# A nanobody against a DUF2141 domain

A phenylalanine on a loop of the target offers its ring to several nanobody side chains at once. Other hydrophobic residues lie beside it, and an aspartate-rich loop borders the site. The target is a DUF2141 domain-containing protein from Roseobacteraceae, possibly shown as a single domain. All structures and binding effects described here come from computation, not experiment.

Target sequence: MNKLFALTLFGAVLPLGALAEGVTLTVEGLRNDRGEVLVAVFDQAEAFDRLDFDKVVDFAEIPAHMGQVVHQFRALTSGPYAIFLFHDENSDQDLNFEGTTLLEGLGASGAANSGDDPDFSAASFPSGPVRIKVHYEE

Starting nanobody: QVQLQESGGGLVQAGGSLRLSCAASGTIDSILLMGWYRQAPGKEREFVATINVLGTTNYADSVKGRFTISRDNAKNTVYLQMNSLKPEDTAVYYCAVLKGFDPPSVYWGQGTQVTVSS

The predicted pose of the binder on its target:
């Protein structure tokens, strides 16, 4: 029956990516399972460049797991977006410092290497998948 | 590079007030922490107050209740309101900015003198 064969071929056109409307965030390099990853999403250059958390377009608290976690921002379909995030290991919903030493790991879209500090232009991406590595101060 | 411009230091009588300002300019993206440190003659530089990117403030015990740190994100400027000043507060006050991540880069101002007369 031609319909049965067509349904079999139809299955081959359903990639897992078709379920990822909006932004699919993969957070990599998490050093333990403690706390959450706090994620701030921006769609305005000035807000991202200044890290003005009053102007985020979306926010997430993602349970941390060693290695990586994945999160979907299904409503973020327009873009461009930029992301800043940090690993809140003690669940106090804050960036903790000892003097000028950052105690949490952090990441941003467009920060491919240690020492990267992207502005919105370098950090921005259209809707869809994004991968962000968390960096910790040694 | 971040350039820090401090202002508002000076001579004041004990019990008086001063307001320090520090404007950050240059490559000012990803500022994670802004703050004030001070150094009295013959002493080590000490922490005074910080405000992080989330708006959380921290103060040295010696200034709690008397000093207030705030920031204006649109101007990338940090302020230190210093009330009920004591001769022990006499020092050079340094603005500090931490930007980026791994490793973060710390930038310092040139310092502004605060002198509290008894």
């Amino acid at each position: 029956m031609n319909k049965l064969f067509a349904l079999t071929l139809f299955g081959a056109v359903l990639p897992l990516g078709a379920l990822a409307e909006g932004v699919t965030l993969t957070v990599e390099g998490l050093r333990n399972d403690r706390g959450e990853v706090l994620v701030a999403v921006f769609d305005q250059a000035e807000a991202f460049d200044r890290l003005d958390f009053d102007k985020v377009v979306d926010f997430a608290e993602i349970p941390a797991h060693m290695g990586q976690v994945v999160h979907q921002f299904r409503a973020l379909t327009s873009g461009p977006y930029a992301i800043f995030l940090f690993h809140d290991e003690n669940s106090d919903q804050d960036l903790n410092f000892e003097g000028t030493t950052l105690l949490e790991g952090l990441g941003a879209s467009g920060a491919a290497n240690s020492g990267d500090d992207p502005d919105f232009s370098a950090a921005s991406f259209p809707s869809g998948p994004v991968r962000i590595k968390v960096h910790y101060e040694e | 590079q971040v350039q820090l411009q401090e202002s508002g230091g000076g001579l004041v009588q004990a019990g008086g007030s001063l307001r320090l300002s520090c404007a950050a300019s240059g490559t000012i993206d990803s500022i994670l922490l802004m703050g004030w440190y001070r150094q009295a003659p013959g002493k080590e530089r000490e922490f005074v107050a910080t405000i992080n990117v989330l708006g959380t403030t921290n103060y040295a015990d010696s200034v709690k209740g008397r000093f207030t740190i705030s920031r204006d994100n649109a101007k990338n400027t940090v302020y230190l309101q210093m009330n009920s000043l004591k001769p022990e507060d006499t020092a050079v006050y340094y603005c500090a900015v931490l930007k980026g991540f791994d490793p973060p880069s710390v930038y310092w101002g040139q310092g502004t003198q605060v002198t509290v007369s008894s």

Residues are numbered sequentially along each chain, without an antibody numbering scheme. Each round tests an edit on the incumbent, the best design so far.

## The hydrophobic patch

Round 1 tests L32A in CDR1, which ranks far lower than the starting design. The binder's leucine rests against target F84 and L106, whereas the alanine variant yields no reliable binding arrangement. A methyl group is probably too short to cover this nonpolar surface.

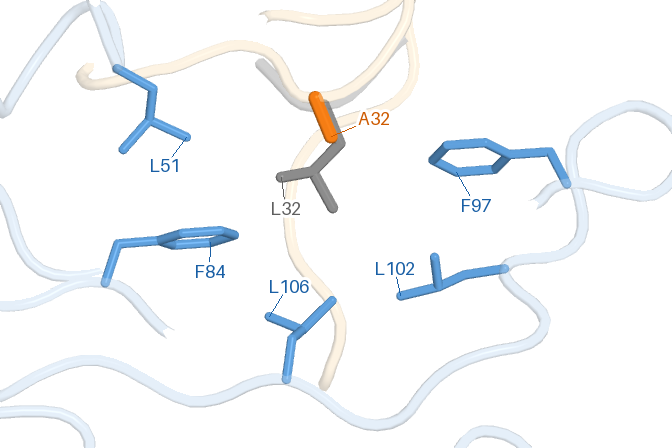
L32A laid onto the incumbent's pose near target F84, F97 and L106, with the old side chain gray, the new one orange and target residues blue. Each close-up shows one of several predicted models, with close polar atoms joined by dashes; a bond that most other predictions lack is treated as absent in the text.

In round 2, L54F in CDR2 is predicted to be damaging. The leucine lies against target F53, F86 and D94, and with phenylalanine the placement of the binder becomes uncertain. Aromatic neighbours might seem to invite another ring, but its rigid bulk may not fit among them.

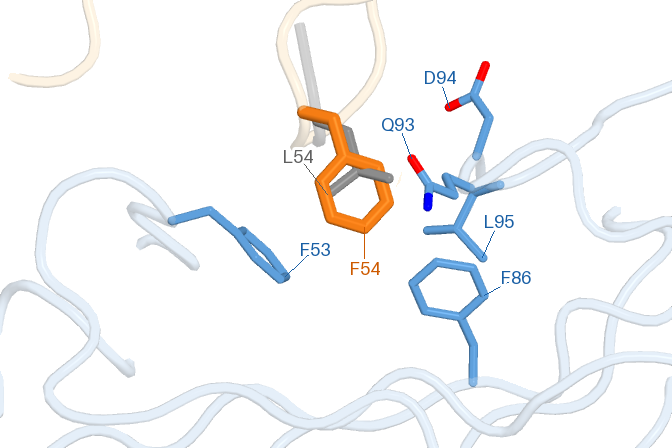
L54F laid onto the incumbent's pose near target F53, F86 and D94.

## Along CDR3 and CDR1

V106T, the CDR3 edit of round 3, ranks higher and gives a new incumbent. Valine sits against target T100, which the similarly shaped threonine only grazes. Binder Y37, in the framework, gains contact with T100, while binder D102 loses a backbone hydrogen bond to target S114. A hydroxyl may suit this polar neighbour, though the contacts do not clearly explain the gain.

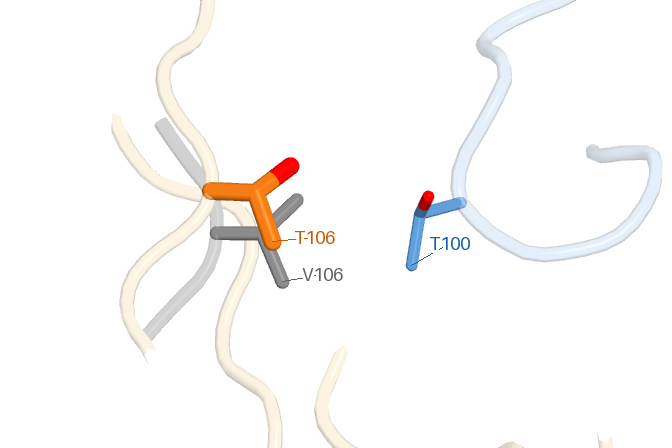
V106T beside target T100.

Round 4 introduces P103W in CDR3 and ranks far lower. The proline makes no lasting contact with the target, yet the tryptophan variant cannot be placed with confidence. Proline may hold the loop in shape, or the large indole may simply lack room.

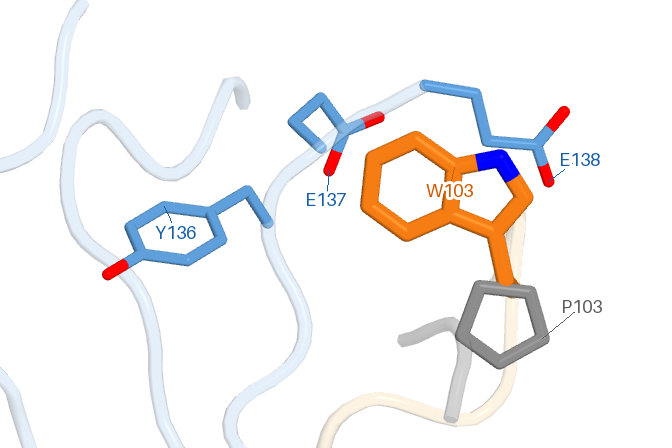
P103W laid onto the incumbent's pose near target Y136, E137 and E138.

I31L in CDR1 is predicted to be damaging in round 5. Isoleucine brushes target L51, leucine keeps no consistent contact, and binder L33 loses touch with target T100. Moving the side chain's branch point may shift how CDR1 presents its other residues.

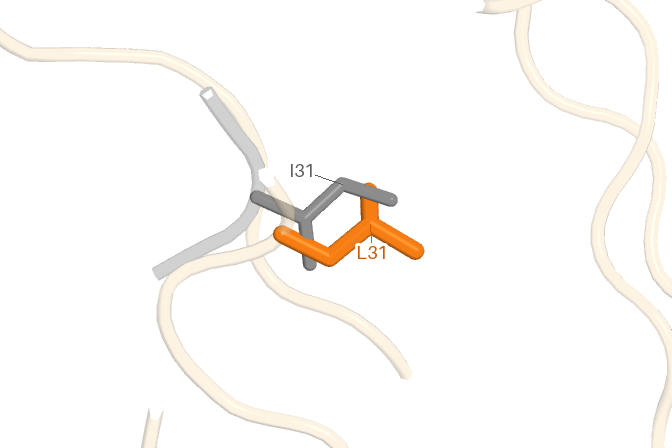
I31L, with no target residue close enough to be drawn.

In round 6, G100N in CDR3 ranks far lower. The glycine makes only glancing contact with target D117, and asparagine leaves the model without a dependable complex. The loop may rely on the small size or backbone freedom of glycine.

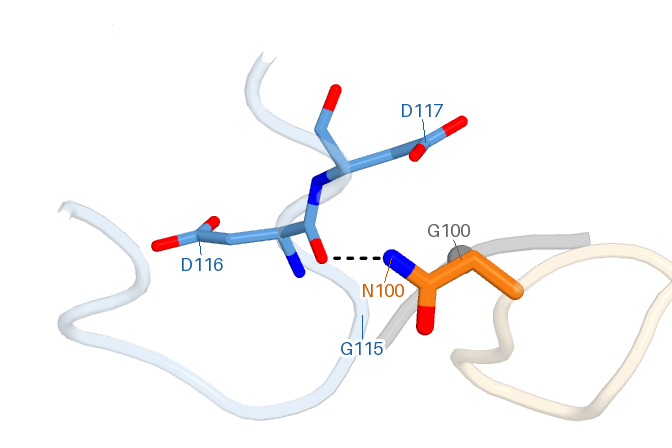
G100N near target G115, D116 and D117.

## Around target F97, F53 and L106

Round 7 brings N52Y to CDR2, an edit predicted to be severely damaging. Asparagine hydrogen-bonds to target D94 and the backbone of L95 while leaning on F97. No convincing arrangement emerges with tyrosine, whose hydroxyl probably reaches too far to replace the compact amide.

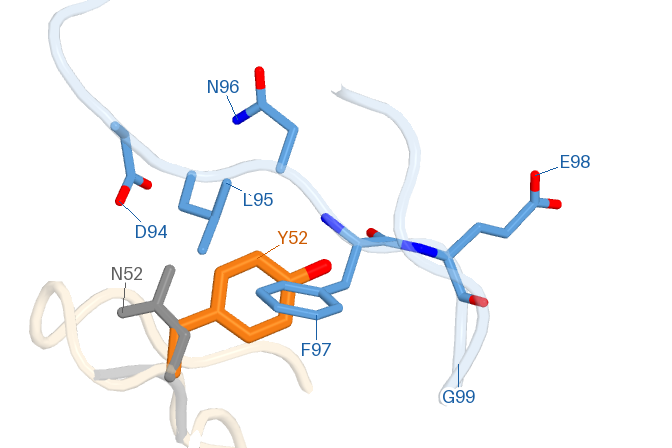
N52Y laid onto the incumbent's pose near target D94, L95 and F97.

L33G in CDR1 ranks far lower in round 8. The leucine contacts target F97 and T100, and without it the binding mode is unresolved. Glycine removes nonpolar cover from the ring and may also loosen the binder's backbone.

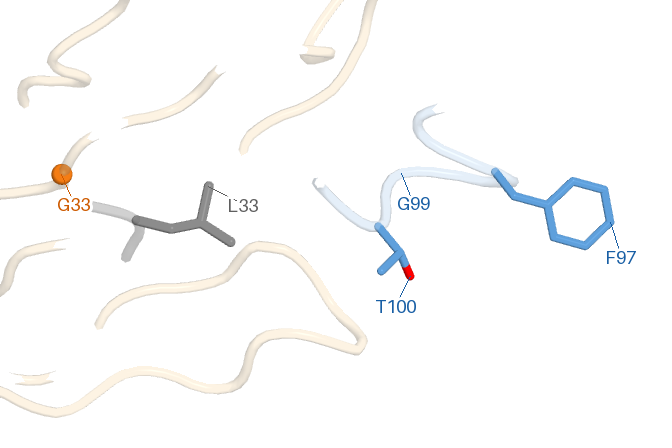
L33G near target F97, G99 and T100.

Round 9 makes the CDR2 edit V53I, which ranks lower. Valine touches target L51 and F53, and isoleucine keeps both while reaching F84 and L95. However, binder L33 loses target T100, and binder L54 loses target L95. The added carbon seems to gain local contact at the expense of the neighbouring fit.

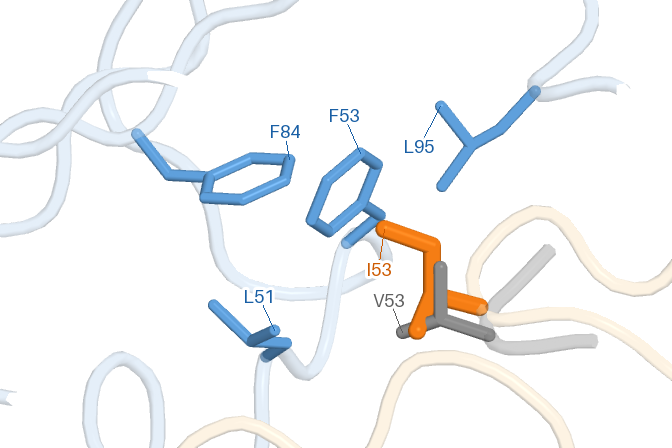
V53I among target L51, F53, F84 and L95.

In round 10, G100Y is predicted to be damaging. Where glycine skims target D117, tyrosine settles against target L106, and binder D102 gains contact with target S114. Meanwhile binder F101 loses target F84 and L106, and binder L54 loses target L95. The new ring appears to compete with F101. It costs less than asparagine, perhaps because it makes a hydrophobic contact of its own, but both results favor glycine.

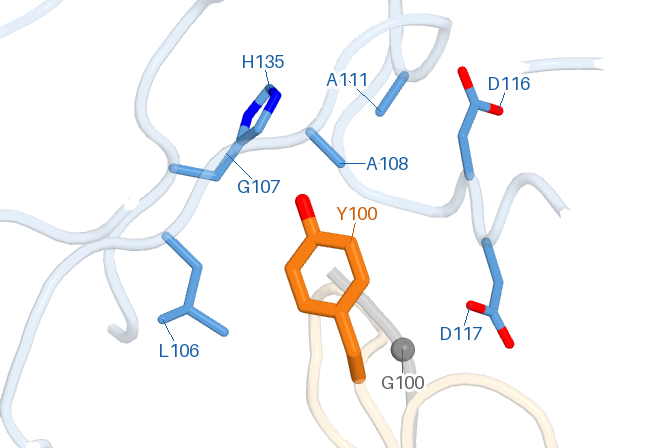
G100Y near target L106, A108 and D117.

L32Y, in round 11, ranks far lower. The incumbent's leucine touches target F84, F97 and L106, while the tyrosine variant has no trustworthy placement. Together with the alanine result, this suggests a space that suits a medium-sized aliphatic side chain.

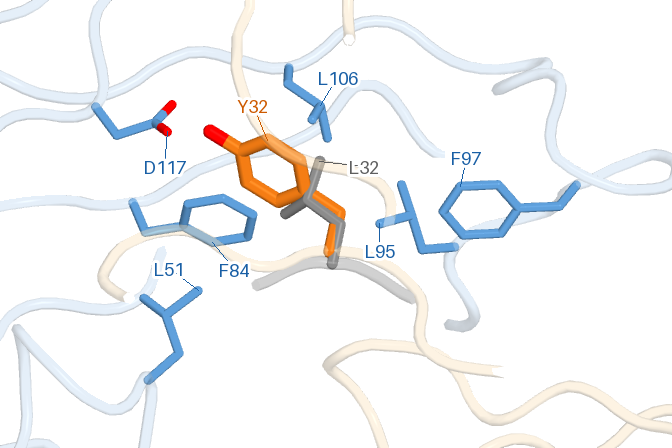
L32Y laid onto the incumbent's pose near target F84, F97 and L106.

Round 12 tries L54I, which is predicted to be tolerated; it ranks about level and is not carried forward. Isoleucine keeps leucine's contacts with target F53, F86 and D94, giving up L95. The position apparently accepts different branching more readily than the extra bulk of phenylalanine.

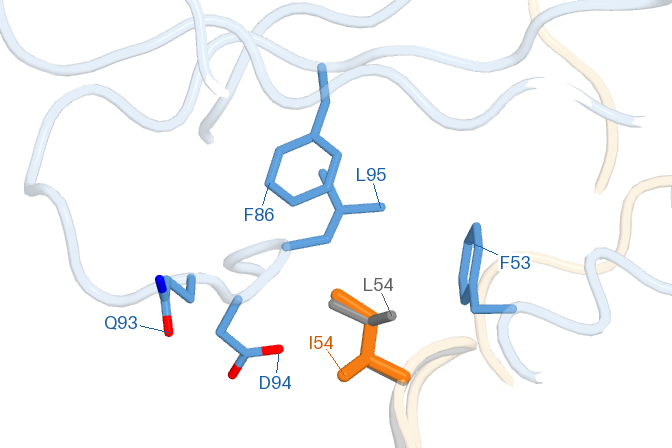
L54I near target F53, F86, D94 and L95.

## The acidic loop and target T100

D102N in CDR3 ranks far higher in round 13 and becomes the incumbent. Aspartate touches and hydrogen-bonds to target H135. Asparagine retains these interactions, adds hydrogen bonds to the backbone of target A111 and N113, and pairs its own backbone with that of G115. Binder F47 gains target G99 and binder F101 gains target F48, although F101 loses target D117 and binder L54 loses target L95. The amide can donate hydrogen bonds, and its neutrality probably eases repulsion from a loop carrying D116, D117 and D119.

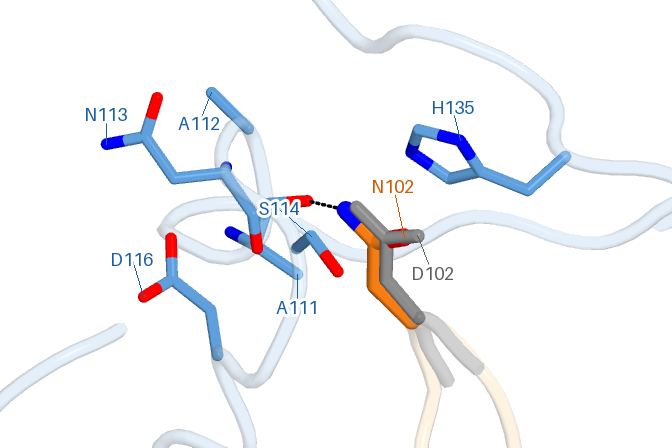
D102N beside target A111, N113 and H135.

In round 14, D29N in CDR1 is predicted to be advantageous and is carried forward. The aspartate rests against target D49, close to the like charge of D117. Asparagine keeps the D49 contact, touches D119, and hydrogen-bonds to the D117 side chain and the backbone of D117 and P118. A likely repulsion thus gives way to polar pairing, with almost no change in size.

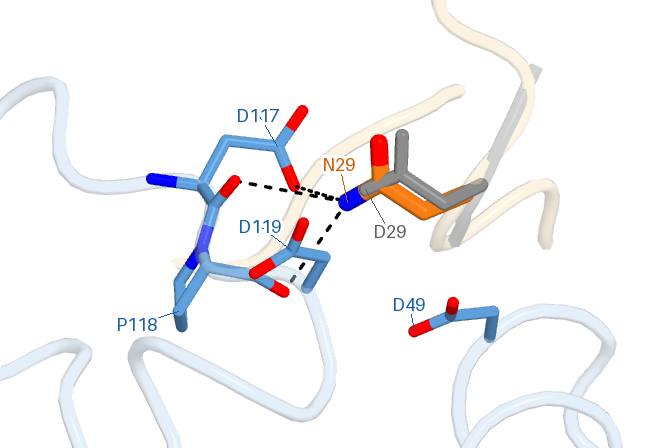
D29N among target D49, D117, P118 and D119.

Round 15 tests T106G, which ranks far lower. In this incumbent the threonine lies against target T100, and glycine makes no persistent contact. Binder Y37 loses its hydrogen bond to the T100 backbone, and binder F101 loses target F48 and A111. Binder N102 gains contact with target G115, evidently too little to compensate. A branched side chain here may brace both CDR3 and the adjoining framework.

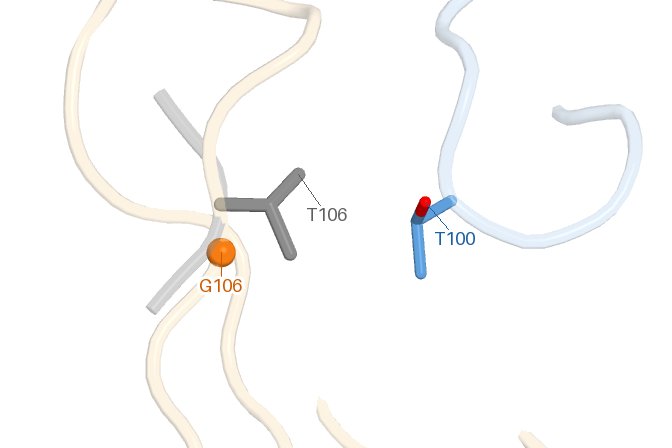
T106G beside target T100.

N102Y is predicted to be tolerated in round 16, ranking about the same and leaving the incumbent in place. Tyrosine gives up the hydrogen bonds to target A111, N113 and H135. It lies instead along A112, N113, S114 and H135, keeping the backbone pairing with G115. Since such different neutral residues fare alike, shedding aspartate's charge may matter more than any particular side-chain hydrogen bond.

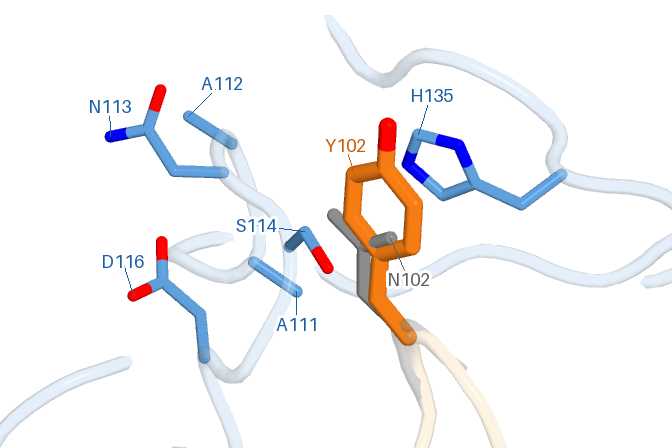
N102Y near target A112, N113, S114 and H135.

## What the target wants

The best design carries V106T, D102N and D29N. It ranks far higher than the start, and its interface is predicted with confidence.

Final nanobody: QVQLQESGGGLVQAGGSLRLSCAASGTINSILLMGWYRQAPGKEREFVATINVLGTTNYADSVKGRFTISRDNAKNTVYLQMNSLKPEDTAVYYCAVLKGFNPPSTYWGQGTQVTVSS

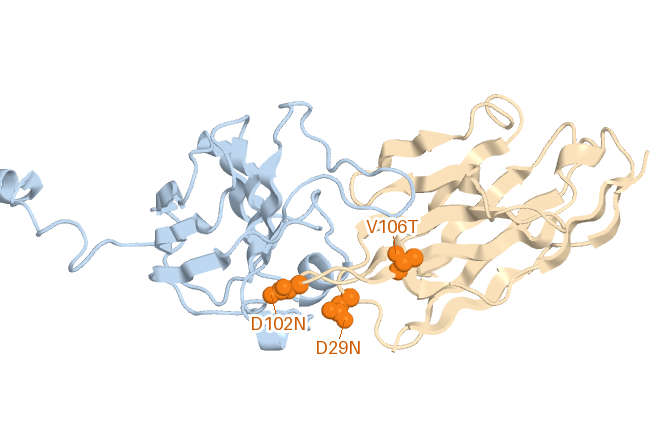
The final complex, with the target pale blue, the binder pale orange and the side chains that differ from the start as orange spheres.

The predictions favor closely fitted aliphatic residues on the hydrophobic patch: binder L32 and L33 around target F97, and V53 with either leucine or isoleucine at 54 around target F53. Binder F101 spreads over target F48, L51, F84 and L106 in the model, though it is never edited itself. Beside target D94, the preference is for the small hydrogen-bonding amide of binder N52.

Along the acidic loop, the predictions favor neutral residues over aspartate: asparagine at binder position 29, and asparagine or tyrosine at 102. Binder K99, also untested, forms a modelled salt bridge with target D117. Threonine is the best residue tried at binder 106, facing target T100, and binder I31, G100 and P103 appear worth keeping despite little direct contact.

The predictions argue against negative charge facing the acidic loop, aromatic rings at binder positions 32, 52, 54, 100 and 103, and stripping back the side chains at 32, 33 and 106. They also disfavor added bulk that wins new contacts while displacing its neighbours.